# A minibinder against a YodL domain

A tryptophan sits just past the end of a β-strand in the YodL domain-containing protein from Bacillota, offering a partner both its backbone and its broad indole ring. An 89-residue minibinder directed at this site was edited in rounds, each starting from the best design so far, called the template. All structures and binding outcomes here are computed predictions, with no affinity measurements behind them.

Target sequence: MMARIEKWDEVHGNQALDEKMMAFLDSTTDQYAILQLRRSEDTVYERFSSMRELERMGLEPDIDHYEVVYTAPLLPYKDQNTMLEELYAKFNVSRPDDFTGHSLSVSDIVALRQNGVVSCHYVDSIGFQELPGFLKPENYLKAA

Starting binder: SLEELAEEILEVVEEVVEDYDADYKIYLGDDFIKVLIISEDAEEIIEEIIEELIKELGISEKRIKRGGIRPVESLGKEIGELIIFAHEQ

Predicted complex (target, then binder):
């Protein structure tokens, strides 16, 4: 039974866009990335918050509070919502050994690159909420 | 301690899921515990767990947050998420 209580792996990233984000944004093939809030005093009330709860607090998702904890090739699924739900399941049930974050939870963000188009999806309390413009690839491409 | 609370929550989860076909996991953080339920009945299980946490363990409702219920089409089941904080929110 002790094996059924796992340690939560906090995200302690300390700054700036890392290599995983650049690999995701520069990819020529379909990819996904998992973004998680860093543990900090600035994110205490953002963790596990639905989009509605953020709105009530006068907050919105802020890219500077997130770190990319995983990126990998995106495999085909019948539709985007099914793809997102399967990724949620994957990273809650059996996370890969090279995943540097915790189980996927409300307040995490799944970024998708599909046929060169990037979209970001907030893990909401029910389903996913798209975040238009959350990652601005042209800004990253110009900075590179 | 939060570790001791996690063991008590595990006992509650095990008791509730006895009446269901379910898998579960518990994650121990620095200031919270996450309960994961995988079942066709995940929503019902989560609500029963909340009731028992309040009744049996005396956990304040202000320490409990529902993380949501999501379908897993490949398994024909749902995943339910529940967060129990060490302190009131």
């Amino acid at each position: 039974m002790m094996a059924r209580i796992e340690k939560w792996d906090e995200v302690h990233g300390n700054q700036a866009l890392d290599e995983k984000m650049m690999a995701f944004l520069d990819s020529t093939t379909d990819q996904y990335a998992i973004l998680q809030l860093r543990r900090s005093e600035d994110t205490v009330y953002e963790r596990f918050s639905s989009m509605r709860e953020l709105e009530r607090m006068g907050l919105e998702p802020d890219i500077d509070h997130y770190e990319v904890v995983y990126t990998a090739p995106l495999l085909p699924y019948k539709d985007q919502n099914t793809m997102l739900e399967e990724l949620y399941a994957k990273f809650n049930v059996s996370r890969p050994d090279d995943f540097t974050g915790h189980s996927l939870s409300v307040s995490d963000i799944v970024a998708l690159r599909q046929n060169g188009v990037v979209s970001c999806h907030y893990v909401d309390s029910i389903g996913f909420q798209e975040l238009p413009g959350f990652l601005k690839p042209e800004n990253y491409l110009k900075a590179a | 301690s939060l570790e001791e609370l996690a063991e008590e929550i595990l006992e509650v989860v095990e008791e509730v899921v006895e009446d269901y076909d379910a898998d579960y996991k518990i994650y121990l953080g620095d200031d919270f515990i996450k309960v994961l339920i995988i079942s066709e009945d995940a929503e019902e299980i989560i609500e029963e767990i909340i009731e028992e946490l309040i009744k049996e363990l005396g956990i304040s409702e202000k320490r409990i947050k529902r993380g949501g219920i999501r379908p897993v089409e490949s398994l024909g089941k749902e995943i339910g998420e529940l967060i129990i904080f060490a302190h009131e929110q």

Initially, the binder's first strand paired with the backbone of target Arg4, Glu6 and Trp8, while its first helix lay against target Ile5. The rest of its sheet covered target Trp8, Phe48, Tyr88 and Asn92, and reached the target loop running from Asp124 to Gly127. All edits refer to binder positions.

## 1. Lys25→Gln and Leu28→Tyr

Lys25→Gln and Leu28→Tyr, both in the first strand, left predicted binding unchanged and were not kept. Position 25 traded a hydrogen bond to the backbone of target Val93 for one to that of Arg4. Tyr28 preserved the strand pairing and added packing against target Ile5, Glu6 and Lys7, without net benefit to the pair.

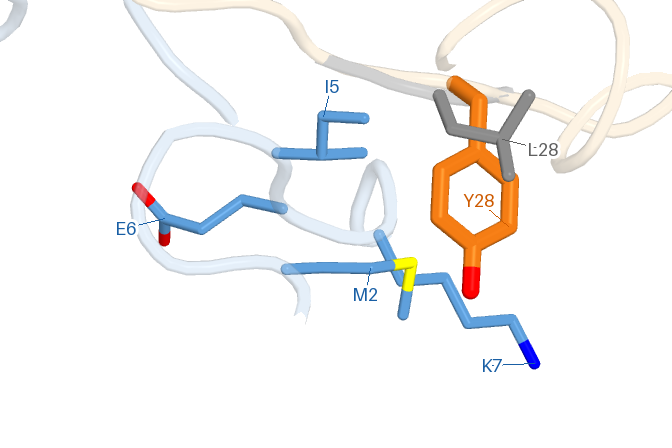
Leu28→Tyr, with the old side chain in gray, the new in orange, and target Met2, Ile5, Glu6 and Lys7 in blue. These views use one predicted model apiece and draw its polar contacts as dashes; the description keeps to bonds found in a majority of the models.

## 2. Leu36→Met

Leu36→Met, in the second strand, was predicted to be neutral. Both side chains rested on target Asn92, and their similar size and nonpolar character probably made them interchangeable. The template kept leucine.

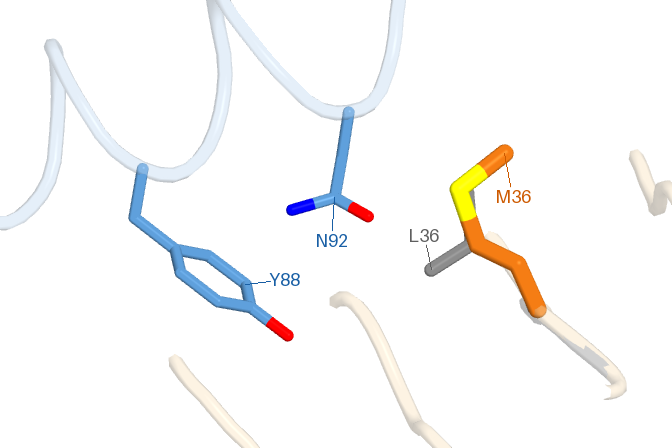
Leu36→Met beside target Tyr88 and Asn92.

## 3. Leu10→Glu

In the first helix, Leu10→Glu was predicted to be tolerated, but was not adopted. Leucine had packed against target Met1 and Ile5, whereas glutamate only grazed Arg4 and Ile5. Binder Glu7 also lost its packing on Ile5, so this helix contact appeared to contribute little.

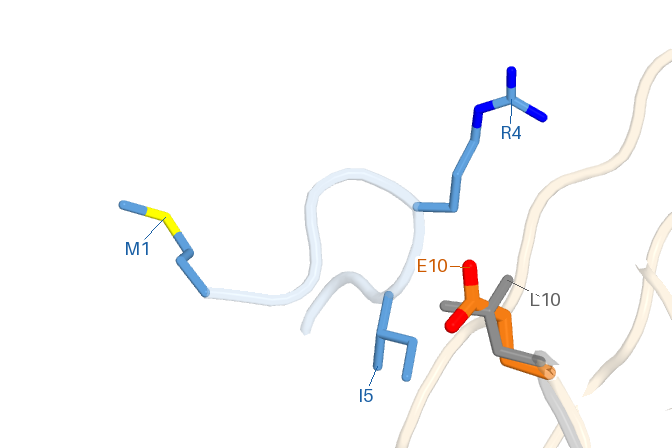
Leu10→Glu near target Met1, Arg4 and Ile5.

## 4. Ile83→Thr

Ile83→Thr, in the fourth strand, made no appreciable difference to predicted binding. Threonine is smaller and more polar than isoleucine but shares its β-branched shape, and it still lay against target Phe48, which may explain the tolerance. Isoleucine stayed.

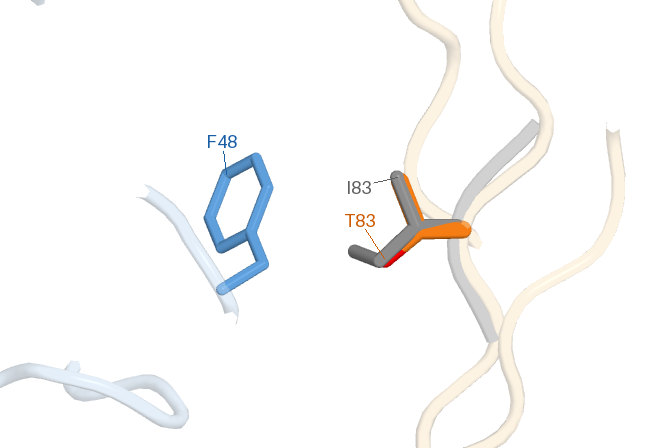
Ile83→Thr next to target Phe48.

## 5. Tyr27→Phe

With Tyr27→Phe in the first strand, predicted binding was stronger, and this design became the template. The ring still packed against target Glu6, Trp8 and Ser103, but the hydrogen bond to the backbone of Asn92 disappeared with the hydroxyl. Elsewhere, binder Arg70 gained a salt bridge to target Glu85. A hydroxyl must shed water to enter an interface, and this one's hydrogen bond may not have repaid that cost.

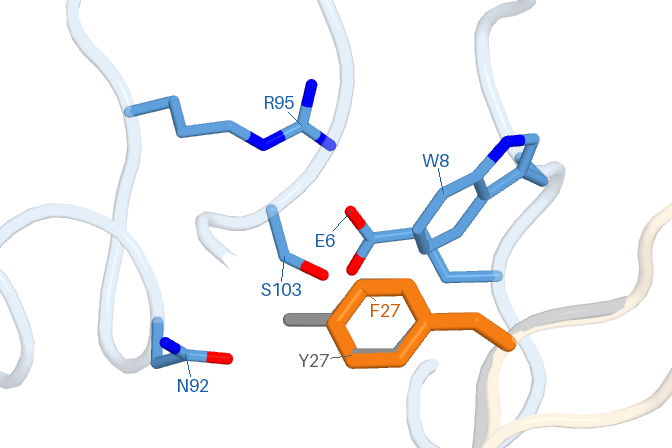
Tyr27→Phe among target Glu6, Trp8, Asn92, Arg95 and Ser103.

## 6. Lys65→Asn

The third-strand edit Lys65→Asn was predicted to be neutral and was set aside. Asparagine maintained the hydrogen bond to the backbone of target Phe48 but gave up lysine's packing on that residue and its salt bridge to Glu53. Those contacts were perhaps dispensable, or were offset by new ones, including a backbone hydrogen bond between binder Gly68 and target Ser125.

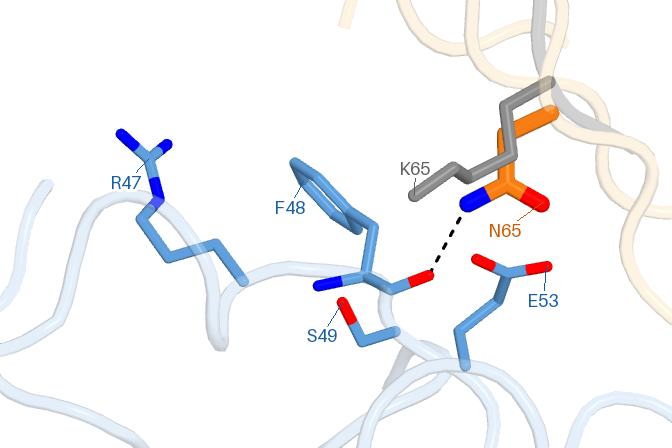
Lys65→Asn with target Arg47, Phe48, Ser49 and Glu53.

## 7. Phe27→Leu

Phe27→Leu was predicted to diminish binding, so phenylalanine remained. Leucine still touched target Trp8 but no longer packed against Glu6 or Ser103. Hydrophobicity alone seemed insufficient here: a flat ring could span a surface that the shorter, branched side chain covered only in part.

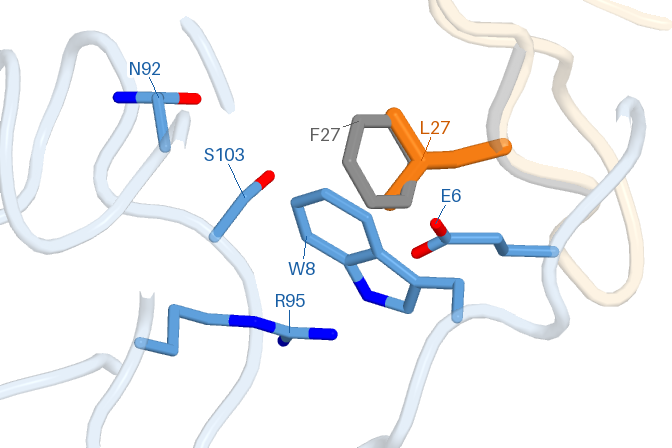
Phe27→Leu among target Glu6, Trp8, Asn92, Arg95 and Ser103.

## 8. Phe32→Glu and Glu81→Leu

Phe32→Glu in the second strand and Glu81→Leu in the fourth were together predicted to be deleterious, and were discarded. Glu32 stayed against target Trp8 and Phe48 and formed salt bridges with Arg39 and Arg47, but brought its charge close to Glu10. Leu81 kept the packing on target Ser105 and lost the hydrogen bond to Tyr88. Either a carboxylate placed among aromatic rings or the missing polar contact could have outweighed the new salt bridges.

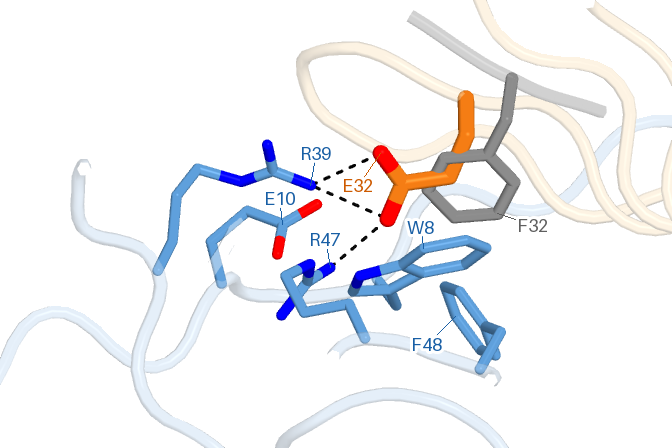
Phe32→Glu with target Trp8, Glu10, Arg39, Arg47 and Phe48.

## 9. Ala6→Ser and Ile38→Lys

After Ala6→Ser in the first helix and Ile38→Lys in the second strand, predicted binding was weaker, and the template stood. Before and after, position 6 made only glancing contact with target Ile5, as did position 38 with Val93, so the direct contacts do not explain the result. Binder Lys34 did lose hydrogen bonds to target Asn92 and Leu104, hinting at an indirect effect.

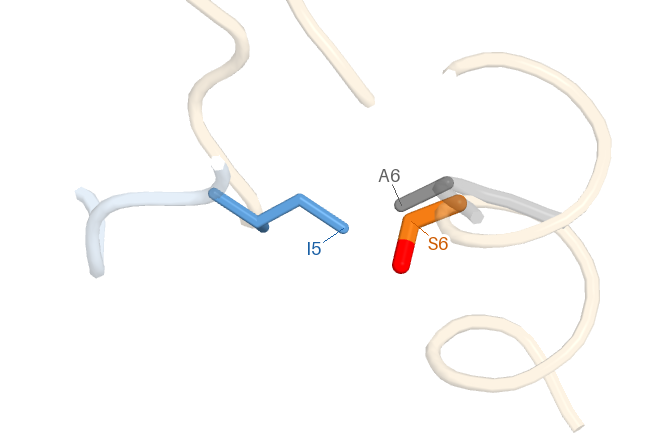
Ala6→Ser near target Ile5.

## 10. Glu7→Leu and Tyr24→Asp

Combining Glu7→Leu in the first helix with Tyr24→Asp in the first strand left predicted binding about the same, and neither was retained. Leu7 settled against target Met1 and Ile5, while binder Leu10 lost its packing on Ile5. Asp24 replaced tyrosine's packing on target Arg4 with a salt bridge. Contacts seem to have been exchanged for others of similar worth.

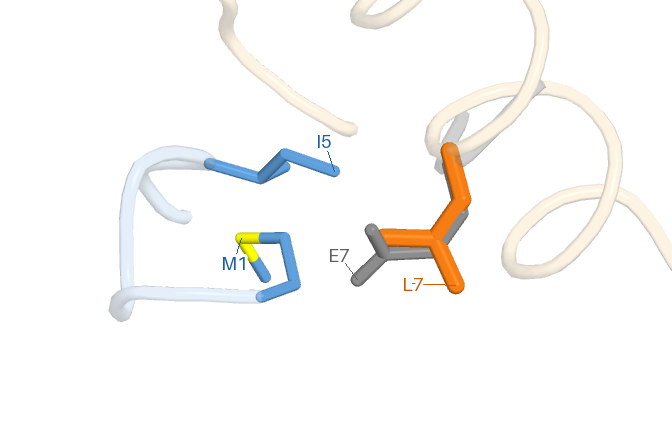
Glu7→Leu beside target Met1 and Ile5.

## 11. Phe32→Leu and Ile79→Gly

The pair Phe32→Leu and Ile79→Gly was predicted to be damaging and was dropped. Leu32 still reached target Trp8 and Phe48. In the fourth strand, Ile79 had covered target Tyr88 and Ala89, but glycine scarcely met Tyr88. Glycine removes packing surface and tends to loosen a β-strand, making it a plausible culprit, although the loss of the ring at position 32 may also have mattered.

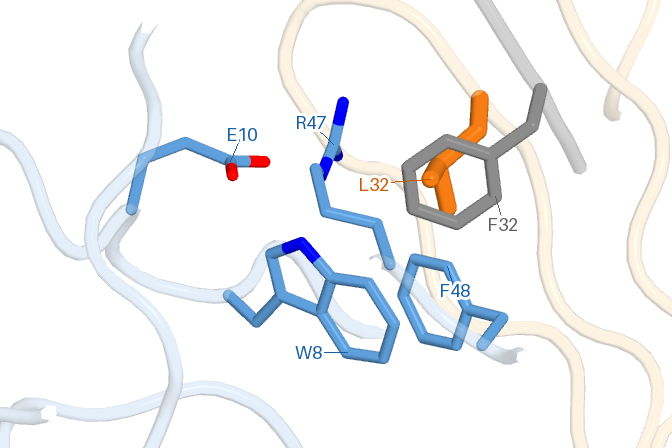
Phe32→Leu with target Trp8, Glu10, Arg47 and Phe48.

## 12. Phe27→Tyr and Arg70→Phe

Phe27→Tyr, made together with Arg70→Phe in the third strand, was predicted to be neutral, leaving the template as it was. Tyr27 recovered its hydrogen bond to the backbone of target Asn92. Phe70 lay against target Tyr88 and Val123, without arginine's salt bridge to Glu85 or its hydrogen bonds to the backbone of Asp124 and Gly127. Since tyrosine was the less favored residue in round 5, Phe70 may have compensated, but it was not tested alone.

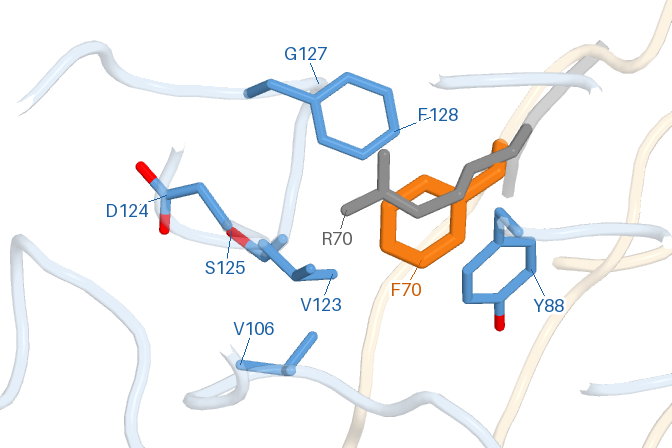
Arg70→Phe among target Tyr88, Val106, Val123, Asp124, Ser125, Gly127 and Phe128.

## 13. Gly67→Ala

Gly67→Ala, in the third strand, was predicted to boost binding and entered the template. Glycine had only skimmed target Val106, Asp124 and Ser125, whereas the new methyl group packed on Val106. Binder Glu81 also gained packing on target Tyr88 and a hydrogen bond to the Val106 backbone. Alanine probably filled a small gap, and may have steadied the strand as well.

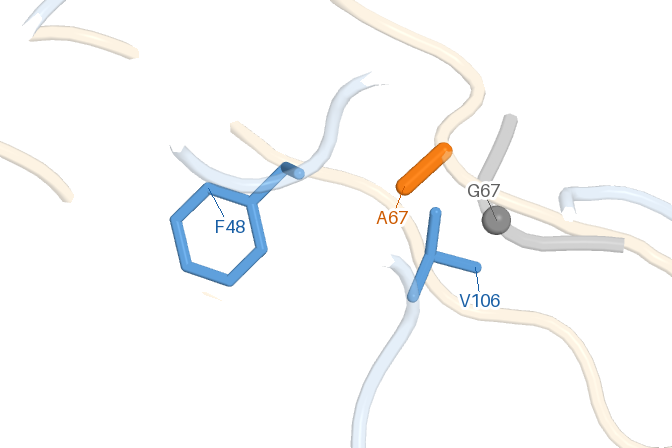
Gly67→Ala near target Phe48 and Val106.

## 14. Phe27→Leu and Ile69→Leu

With Phe27→Leu and the third-strand edit Ile69→Leu, predicted binding was greatly reduced, and both were rejected. Leu27 again held on to target Trp8 but lost Glu6. Position 69, previously at the fringe of target Ser125 and Ile126, formed a backbone hydrogen bond with Ser125. Round 7 points to the missing ring as part of the cause, but the contacts do not explain why this loss was larger.

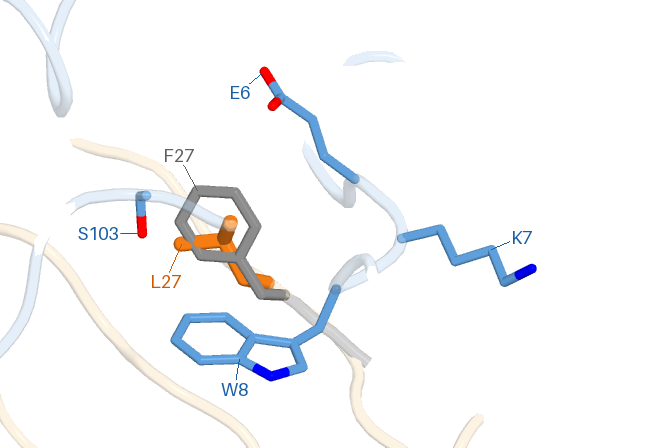
Phe27→Leu with target Glu6, Lys7, Trp8 and Ser103.

## 15. Arg70→Lys and Pro71→Lys

The neighboring edits Arg70→Lys and Pro71→Lys were predicted to be advantageous, and both were carried forward. Like arginine, Lys70 lay on target Tyr88 and hydrogen-bonded to the Asp124 backbone. It gave up packing on Ile126 and a hydrogen bond to Gly127, and packed instead against Gly127 and Phe128. Position 71 remained in only marginal contact with target Glu85, while binder Ile69 gained a backbone hydrogen bond with target Ser125.

Lysine may have fitted this loop more closely, or removing proline may have let the strand adjust. The round could not separate these effects.

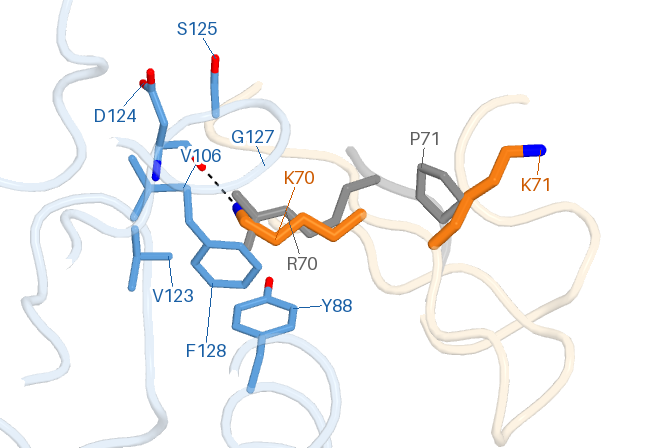
Arg70→Lys and Pro71→Lys with target Tyr88, Val106, Val123, Asp124, Ser125, Gly127 and Phe128.

## 16. Phe32→His

Phe32→His was predicted to be tolerated, with no gain, so phenylalanine stayed. Histidine preserved the packing against target Trp8 and Phe48. A more polar side chain thus seemed acceptable here when it was still a flat aromatic ring, a feature that the glutamate and leucine tried earlier both lacked.

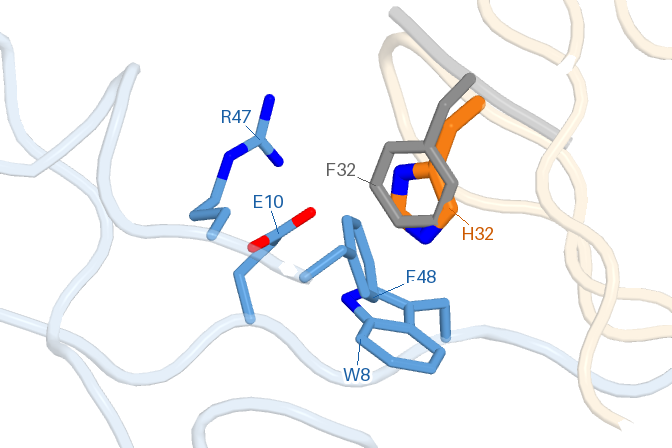
Phe32→His beside target Trp8, Glu10, Arg47 and Phe48.

## 17. Lys70→Glu

Lys70→Glu made predicted binding far weaker and was not kept. Glutamate still lay against target Tyr88 and Gly127, but exchanged Phe128 for Ile126 and hydrogen-bonded to the backbone of Gly127 instead of Asp124. Binder Glu73 also came close to the like-charged target Glu85. Charge reversal is the likely cause, since a carboxylate cannot donate a hydrogen bond to a backbone carbonyl and is ill suited to a region containing target Glu85 and Asp124.

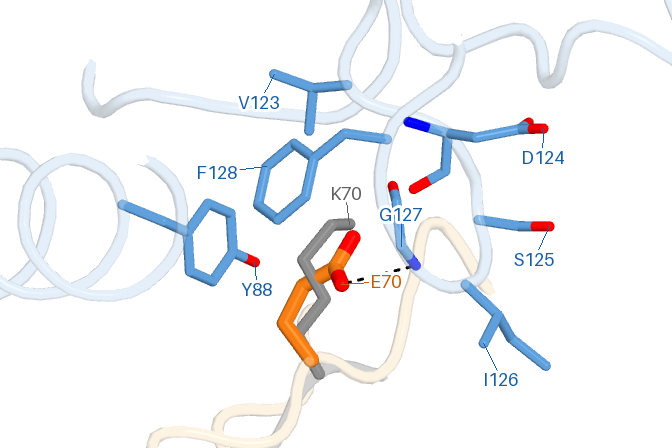
Lys70→Glu with target Tyr88 and the stretch from Val123 to Phe128.

## 18. Ala67→Gly and Lys70→Arg

The double reversion Ala67→Gly and Lys70→Arg was predicted to be severely damaging, and the template was retained. Glycine surrendered the packing on target Val106. Arginine hydrogen-bonded to the backbone of target Asp124 and Gly127 but lost the packing on Gly127 and Phe128, and binder Ile69 no longer paired with target Ser125. Lys71 was still present and evidently could not sustain the earlier gains alone, though each reversion's share of the loss remained unknown.

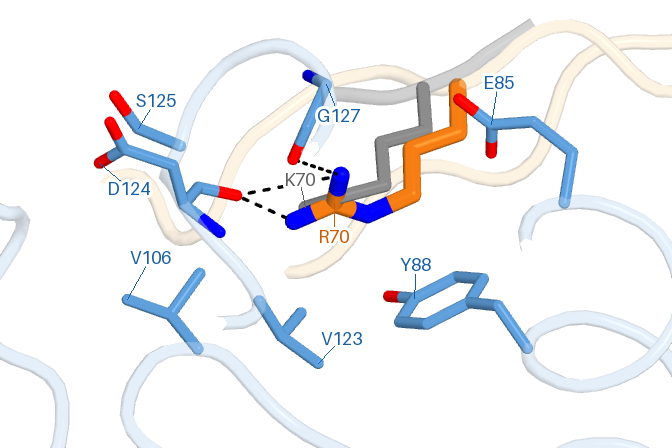
Lys70→Arg among target Glu85, Tyr88, Val106, Val123, Asp124, Ser125 and Gly127.

## The final design and what the target wants

The best design was the one from round 15, carrying Tyr27→Phe, Gly67→Ala, Arg70→Lys and Pro71→Lys. Its predicted binding was far stronger than that of the starting binder, and its interface was modelled with confidence.

Final binder: SLEELAEEILEVVEEVVEDYDADYKIFLGDDFIKVLIISEDAEEIIEEIIEELIKELGISEKRIKRAGIKKVESLGKEIGELIIFAHEQ

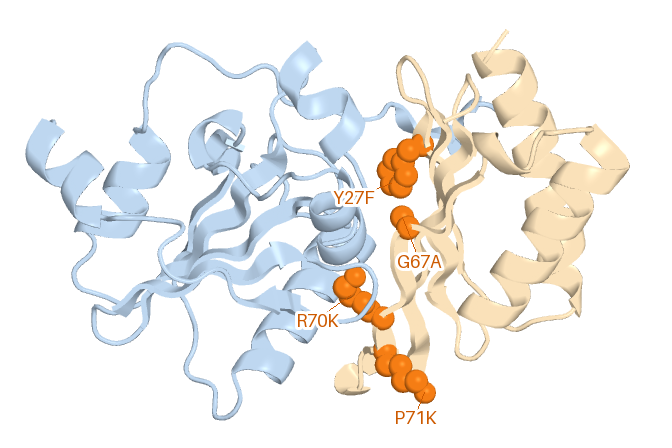
The whole final complex, with the target in pale blue, the binder in pale orange, and side chains that differ from the start as orange spheres.

The predictions favor a binder whose first strand pairs, through positions 26 and 28, with the backbone of target Glu6 and Trp8. Between them, position 27 does best with an aromatic ring that lacks a hydroxyl. Position 67 prefers alanine to glycine against target Val106. At position 70, lysine is favored, at least alongside Lys71, lying on target Tyr88 and reaching the Asp124 backbone, though the phenylalanine variant suggests that a positive charge is not essential.

Phenylalanine or histidine serves at position 32, against target Trp8 and Phe48. Binder Ile79 and Glu81, which both meet target Tyr88, appear worth keeping, as do Ala6 and Ile38, although that evidence comes only from paired edits. Positions 10, 36, 65 and 83 each accepted the one substitution tried. The choices that the predictions most clearly disfavor are leucine at 27, glycine at 67 and a negative charge at 70.